The target is an SRPBCC family protein from Haliscomenobacter sp.

Target sequence: MDHQNPFPFVLSRLLPHSPAAVFAAWTEPQALAAWWGPASHQTLVQQLDLRPGGFFHYCHQGPDGAQLWGRFEYLDISAPAQLSFINAFSDENRGLVPAPFGMPWPTEMYNVLSLSTEENGHCRMTLQARAHHATPEEEANYLAMVGSMVQSFGQTFDRLEGYLGLGGSGIPGLR

Starting minibinder, 65 residues: MDFEFINHLSPAERRIFLKQFRKLKKELRRARRRGDEKATKKVLAALYMLFYMAGLPDDYDDYLR

Here is the predicted structure of the unmutated complex.
């Protein structure tokens, strides 16, 4: 049985922004609405309560009106260096629901975001994740797909970089 | 299904993806046939997430029309 060490999911980026700016992008509703999620979807922020035991509750809304609800439950918040949370599939009432695929898949993922300063004040952003309270079959499917998931999360991080490049305010005229 | 769009997947990833994709496409066809918009949107969300987990978010629309 694989335990909490090591993290099978790891994605790291060097960003020409401060750790504080990157941390704000992960913890502010307007920022998350702009970048969190796939490019083909709009993220709607239902609630964000940034404290241990608080929730970020969101919906990724697709072009066809399909909705995929999710949530973070915050665990440890050490601004601006670290944020840990349980990301889970959710319904519109913030309840836990199984992954929508119909195959065994972890309902919950433990995530640790680490932000450190490198030369010139640039931020090394590292996201680590693993299945949380998963059955052996759920974890096996997760591990089989983790390589391809890093590719899709990389595209999501490209959106984060785009948001930060606009000074964190978005483009005039956009909602 | 066209092998080209899943060629970057390992054999294990491909097996998982194809099994779930076929199942969800069947559910989508059935929901559309009975005019169930709520079920249709739910299956589309599941298919989207399957594509996202497989590293294929740009291919989503091509295979769900």
């Amino acid at each position: 049985m694989d335990h909490q060490n090591p993290f099978p999911f790891v994605l790291s980026r060097l960003l020409p922004h401060s750790p504080a700016a990157v941390f704000a992008a992960w913890t502010e509703p307007q920022a998350l609405a702009a970048w969190w999620g796939p490019a083909s979807h709009q993220t709607l922020v239902q609630q964000l309560d940034l404290r241990p035991g608080g929730f970020f509750h969101y919906c990724h809304q697709g072009p066809d009106g399909a909705q995929l609800w999710g949530r973070f439950e915050y665990l440890d918040i050490s601004a601006p260096a670290q944020l840990s949370f349980i990301n889970a599939f959710s319904d519109e009432n913030r309840g836990l629901v199984p992954a929508p695929f119909g195959m065994p898949w972890p309902t919950e993922m433990y995530n640790v975001l680490s932000l450190s300063t490198e030369e010139n004040g640039h931020c090394r952003m590292t996201l680590q994740a693993r299945a949380h309270h998963a059955t052996p079959e759920e974890e096996a499917n997760y591990l089989a797909m983790v390589g391809s998931m890093v590719q899709s999360f990389g595209q999501t991080f490209d959106r984060l970089e785009g948001y930060l490049g606009l000074g964190g305010s978005g483009i005039p005229g956009l909602r | 299904m066209d092998f080209e769009f899943i060629n970057h997947l390992s054999p294990a990833e491909r097996r998982i993806f194809l099994k779930q994709f076929r199942k969800l496409k069947k559910e989508l066809r059935r929901a559309r046939r009975r005019g169930d918009e709520k079920a249709t949107k739910k299956v589309l969300a599941a298919l989207y997430m399957l594509f996202y987990m497989a590293g294929l978010p740009d291919d989503y629309d091509d295979y769900l029309r």

The site on the target combines a helical face, running from N141 to R159, with a largely hydrophobic loop from P100 to W105. Beside these lie the strand residues L68 and F89, a turn around D64, and a loop from P38 to H41.

The binder starts with E13, I16 and Q20 of its first helix lying along target M103 and M145. Its second helix sets M49, Y52 and M53 against the aromatic residues of the site, and the loop that follows reaches target S152 and Q155. All structures here are models, and every effect on binding is predicted from them rather than measured. Each variant is made from, and compared with, the best design so far, called the template.

Predicted affinity after E13R+L44F+Y60L stands far below that of the template. Binder E13 rests on target M145 and hydrogen-bonds to the S148 backbone, whereas arginine shifts to A144. Binder F44 only grazes target D64, and L60 cannot keep the tyrosine's hydrogen bond to that residue. The bond from binder Y52 to target T156 also goes, so the cost may have several sources.

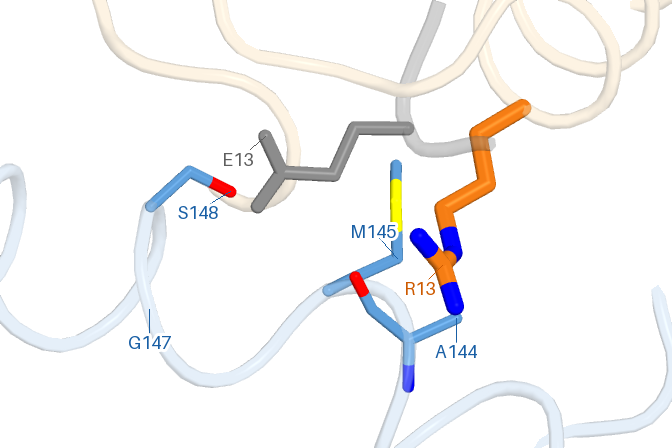
E13R beside target A144, M145 and S148, with the old side chain in gray, the new one in orange and target residues in blue. Throughout, dashed lines are the polar contacts of just the one model drawn; some don't hold up in repeat predictions, and the text doesn't count them.

Modelled engagement of the target by the E13S+A45P variant wanes. Proline fits against target A66, Q67 and L68, but the short serine gives up the bond to target S148 and hardly reaches M145. Proline also lacks a backbone NH and may strain the binder's second helix, so either change could be responsible.

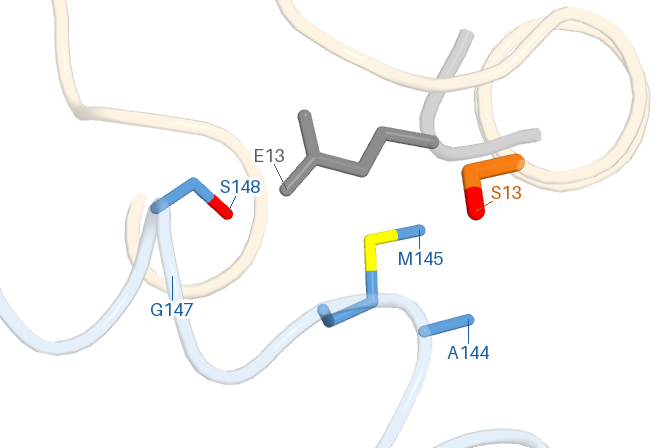
E13S with target A144, M145 and S148.

For K41V+A54L, the predicted outcome is a large loss of affinity. Valine keeps little of the lysine's contact with target G65 and A66. Leucine adds packing against target M145 and S148, yet its neighbour, binder M53, loses its backbone hydrogen bonds to target S148 and M149. Extra bulk at position 54 may hold the two helices apart.

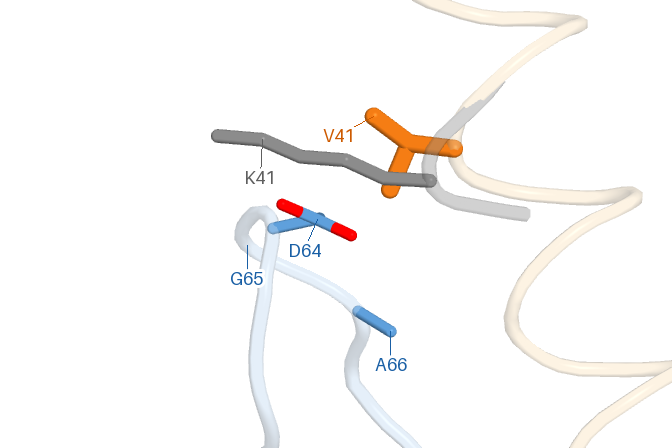
K41V near target D64, G65 and A66.

L9A+L24Y+Y52D amounts to a large predicted setback. Binder Y52 lies against target S152 and F153 and hydrogen-bonds to T156. Aspartate bonds to target S152 and touches P38, but reaches neither F153 nor T156. Binder Y24 gains bonds to the backbone of target F101 and G102, and position 9 has little contact to lose, which makes the missing ring at 52 the likeliest cause.

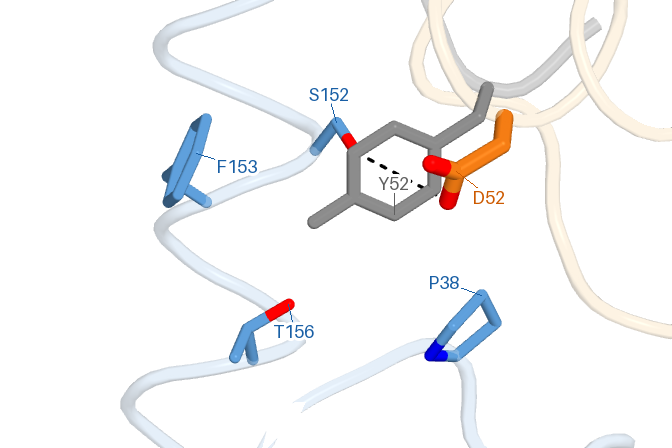
Y52D among target P38, S152, F153 and T156.

One would expect the E13K+A46Y variant to bind about as tightly as the template. Lysine trades the bond to target S148 for one to N141, while lying along M103 and M145. Binder Y46 keeps target P100 but leaves F101. Gains and losses appear to cancel, and neither change is carried forward.

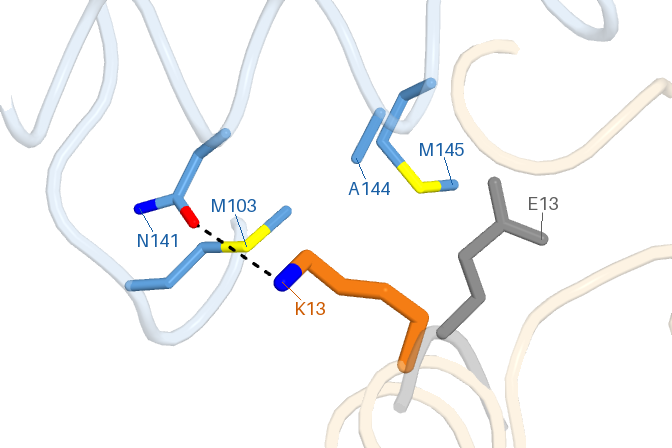
E13K with target M103, N141 and M145, the old binder laid onto the new pose.

L44Y+A46E+D58Y yields a binder predicted to grip the target far less firmly. Binder Y44 still meets target D64, and Y58 adds contacts with target S40 and H41 and a hydrogen bond to D64. Binder E46 keeps target P100 but loses F101. The contacts alone do not explain so large a drop, though a carboxylate beside a hydrophobic loop could be costly.

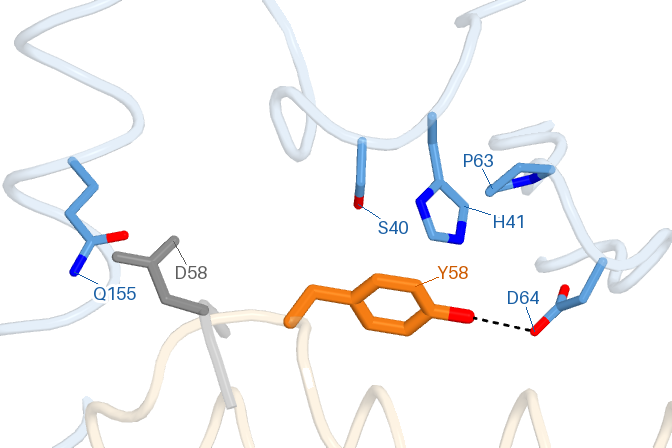
D58Y with target S40, H41, D64 and Q155.

Computed affinity after Y48S+M53Q+P57N falls below the template's. Serine gives up most of the tyrosine's packing against target P38, H41 and L68, and binder N57 lets go of target Q155. Glutamine at 53 retains the methionine's contacts, but places a polar amide among target F101, W105 and M149, probably a poorer chemical match.

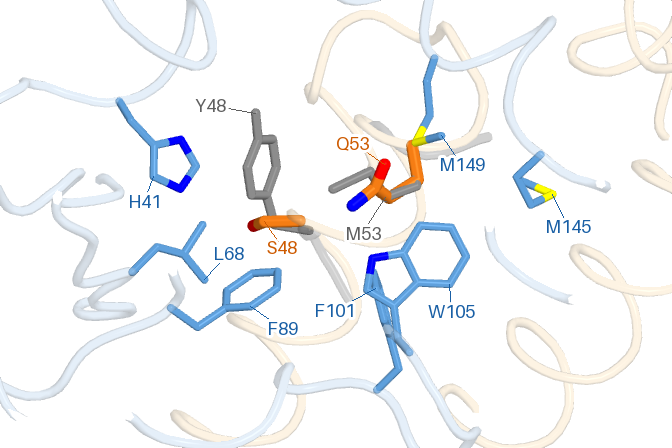
M53Q and Y48S with target H41, L68, F101, W105 and M149.

With K23T+Y52T, predicted engagement weakens sharply. Threonine at 52 keeps the backbone bond to target S152 but loses the ring's packing and the bond to T156. Nearby backbone bonds, from binder M53 to target M149 and from binder G55 to target S152, also disappear. Binder K23 only brushes target G102 in the template, so the visible damage centres on position 52, although the two changes are not separated.

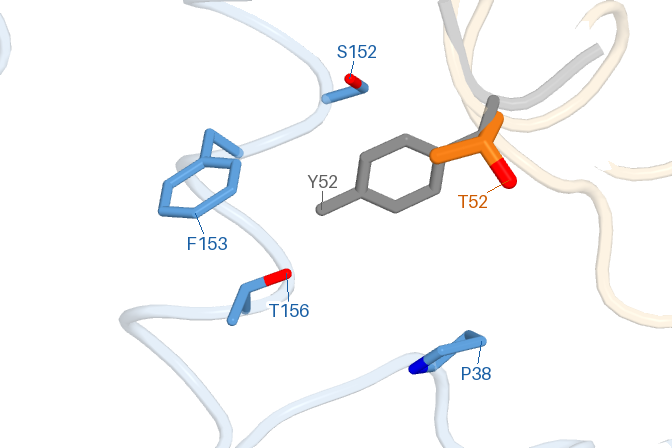
Y52T beside target P38, S152, F153 and T156.

The prediction for I16L+K23T is a large loss of affinity. Leucine keeps the isoleucine's contacts with target M103 and M145 and adds N141, while position 23 stays marginal. Further away, binder L44, Y48 and M49 lose target D64, L68 and F89, respectively. The local contacts do not account for the result, and an effect of threonine on the stability of the first helix cannot be excluded.

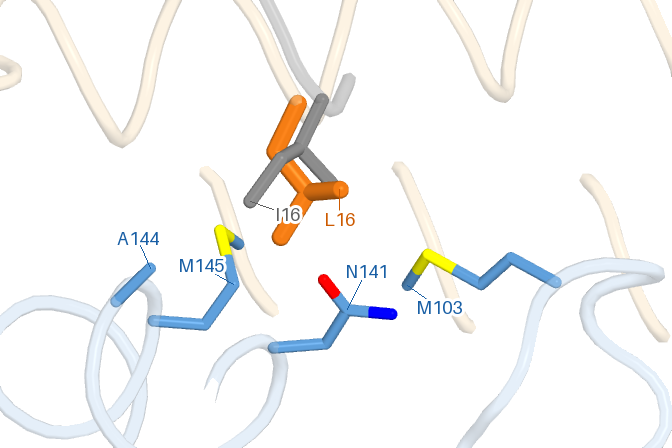
I16L against target M103, N141 and M145.

L56I+P57D is a predicted improvement. Where proline only rests on target Q155, aspartate also meets P38 and A39, hydrogen-bonds to the A39 backbone and forms a salt bridge with R159. A short acidic side chain seems well suited to this spot between a loop backbone and a positive charge. Binder I56 gains a backbone bond to target S152, and binder Q20 and Y48 gain bonds to target F101 and D64, respectively. Both changes enter the template.

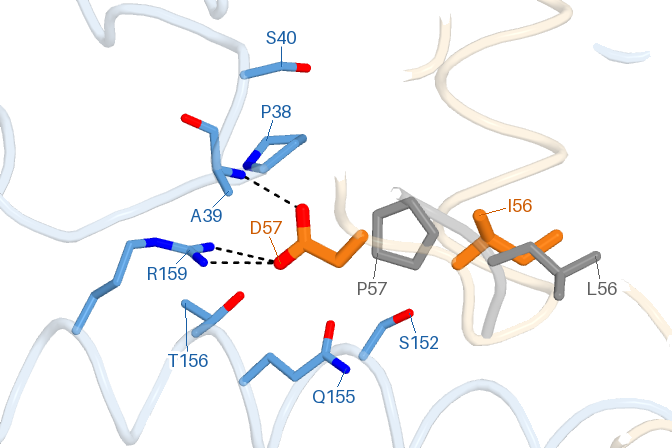
P57D and L56I with target P38, A39, S152, Q155 and R159.

The K41M+M49R variant is expected to bind about as tightly as this new template. Arginine keeps the methionine's contacts with target L68, F89 and F101, losing P100, perhaps because its long aliphatic stem can do similar work. Binder M41 holds target A66 but not G65. The template stays as it is.

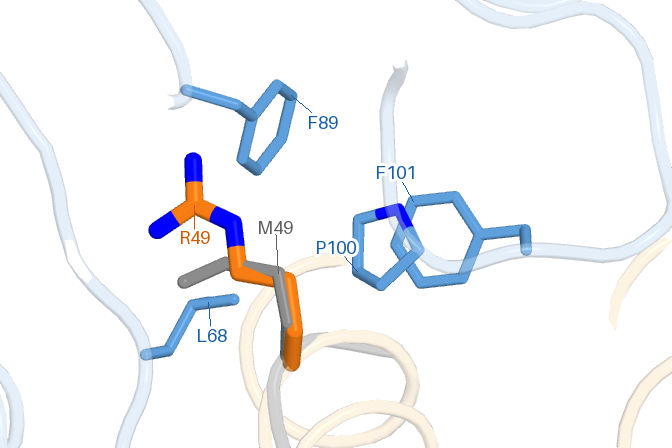
M49R among target L68, F89, P100 and F101.

Y52D+G55Q+Y60F gives a binder with a much weaker modelled grip. Aspartate at 52 again forfeits target F153 and T156. Glutamine at 55 touches target Q151 and S152 but loses the glycine's backbone bonds to them and to S148, suggesting that a side chain disturbs this close approach. Binder position 60, already peripheral, has no lasting contact as phenylalanine.

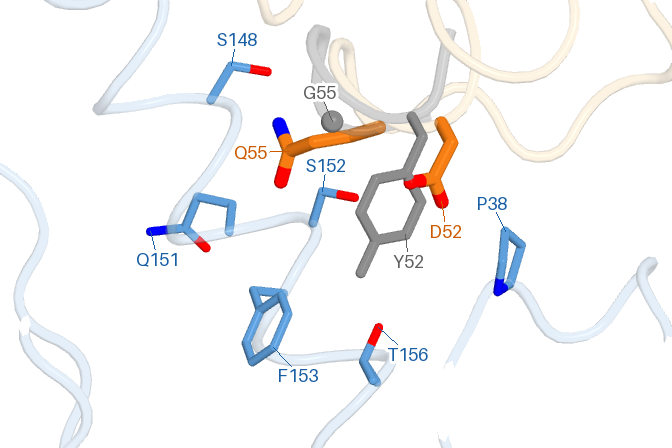
Y52D and G55Q with target S148, Q151, S152, F153 and T156.

After L9V+E13D+I56L, predicted affinity stands far below the template's. Returning to leucine at 56 removes the backbone bond to target S152, and the bonds from binder Q20 to target F101 and binder Y48 to target D64 go too. Binder D13 still touches target M145 and bonds to S148, while V9 loses only a glancing contact. This hints that I56 matters in its own right, without isolating it.

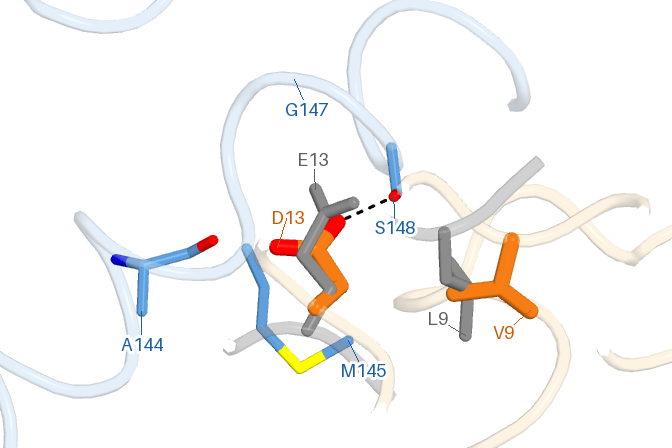
E13D and L9V near target A144, M145 and S148.

Computed engagement by the Q20H+K41N+M49R variant declines. Histidine stays on target M103 but loses the bond to the F101 backbone, and asparagine keeps only target A66. Binder G55 and I56 also lose backbone bonds to target S148 and S152, respectively. Binder R49 makes the same contacts as in the neutral K41M+M49R variant, so suspicion falls more on the other two changes.

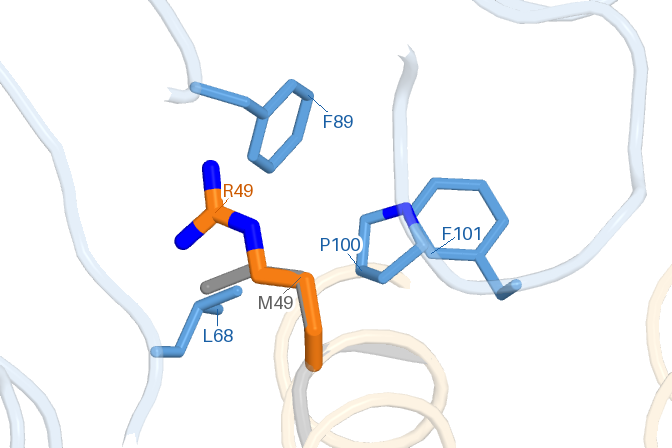
M49R with target L68, F89, P100 and F101.

For E13Y+L50F+D57N, a large loss of affinity is predicted. Asparagine is close to aspartate in size but uncharged: it bonds to target Q155 and gives up both the R159 salt bridge and the A39 backbone bond. Binder Y13 moves to target A144, and binder I16 loses target M103 and M145, although F50 picks up M103. The lost charge is a plausible cause, as is the disturbed first helix.

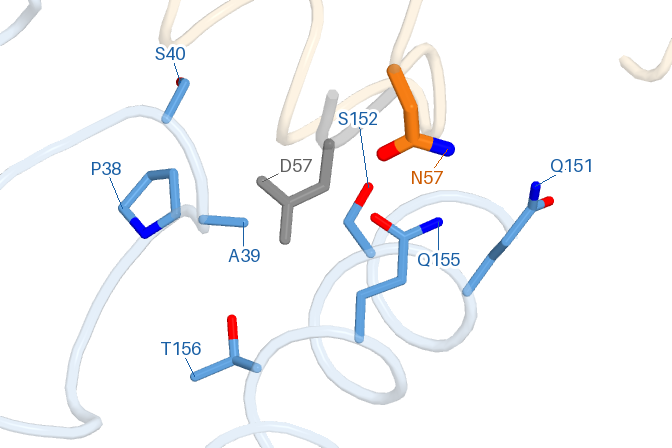
D57N with target P38, A39, S152 and Q155.

M49Q+D57E is a setback in the models. Glutamate preserves the charge, yet touches only target P38, with no salt bridge to R159 or bond to A39. Length therefore seems to matter at 57 as well as charge. Binder Q49 keeps the methionine's contacts, though its amide may suit those hydrophobic partners less well.

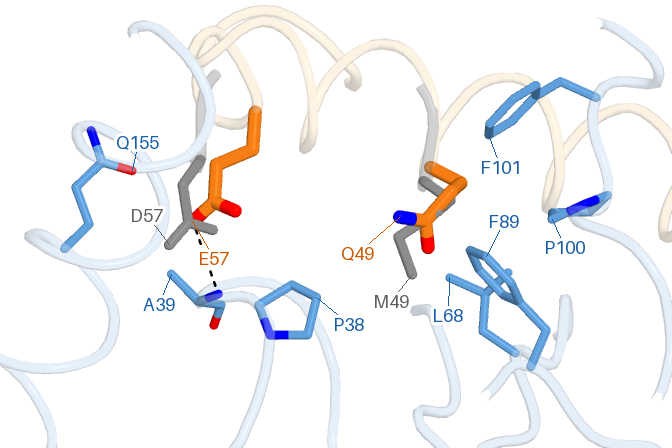
D57E and M49Q with target P38, A39, L68, F89 and F101.

One would expect L24F+A46L+I56A to bind more weakly than the template. The larger side chains add little: binder F24 only skims target P100, and L46 touches it as alanine does. Alanine at 56 loses the backbone bond to target S152, and binder Q20 and Y48 again lose their bonds to target F101 and D64. The branched isoleucine may help by shaping the binder's loop.

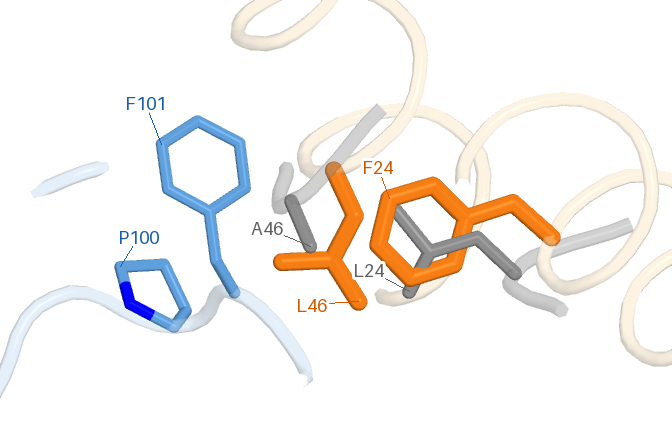
A46L and L24F beside target P100 and F101.

E13Q+Q20Y+M53V yields a binder predicted to grip the target more firmly. Valine stays against target F101 and W105, shifts its packing from M149 to M145, and preserves the backbone bonds to S148 and M149. Tyrosine gives up the bond to target F101 but lies over G102 and M103, while glutamine keeps target M145 and bonds to the A144 backbone. Binder L24 and A46 now also settle onto target F101. A closer fit around the hydrophobic loop may explain the gain, though no single change can claim it, and all three are kept.

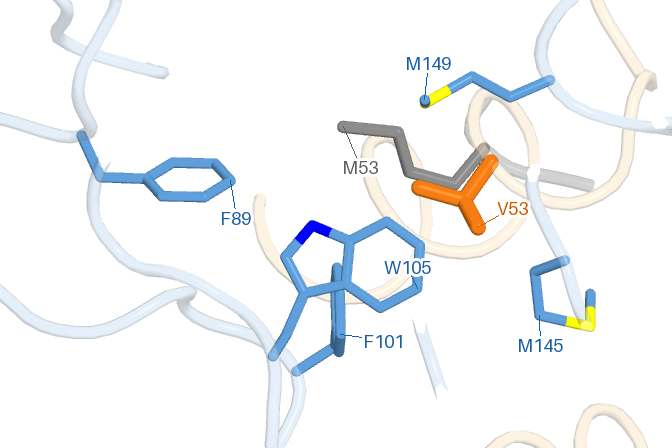
M53V among target F89, F101, W105, M145 and M149.

The best design overall carries E13Q+Q20Y+M53V+L56I+P57D. It is predicted to bind far better than the starting design, and its interface is modelled with confidence.

Final sequence: MDFEFINHLSPAQRRIFLKYFRKLKKELRRARRRGDEKATKKVLAALYMLFYVAGIDDDYDDYLR

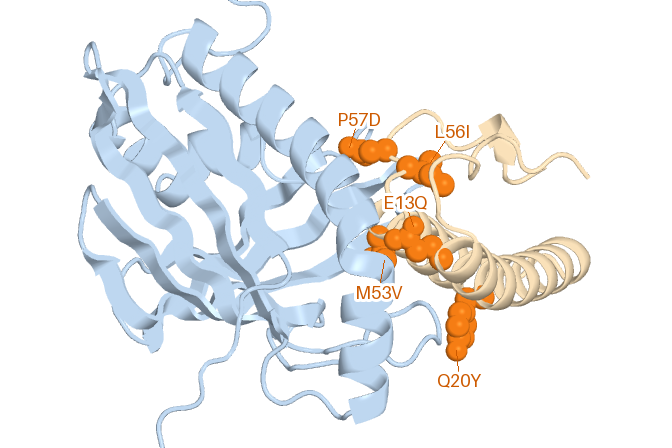
The final complex, with the target in pale blue, the binder in pale orange and side chains that differ from the start as orange spheres.

The predictions favor a binder whose second helix and following loop lie close against the target helix, with backbone hydrogen bonds to target S148, M149 and S152. In that stretch they favor tyrosine at 52 to reach target F153 and T156, a nonpolar side chain such as valine at 53 against target F101 and W105, small residues at 54 and 55, isoleucine at 56, and aspartate at 57 to link target A39 and R159. Binder Q13, I16, Y20 and L24 cover target M145 and the loop around F101, supported by A46, M49 and L50, while binder Y48 faces target H41 and A66. Binder position 49 appears to accept a long side chain, either methionine or arginine.

The models argue against removing the ring at binder 48 or 52, adding bulk at 54 or 55, lengthening or neutralizing D57, and placing proline at 45, an acid at 46 or threonine at 23. Each of these preferences is inferred from changes made in combination. Added contacts at the edge of the site do not appear to make up for lost hydrogen bonds along the target helix.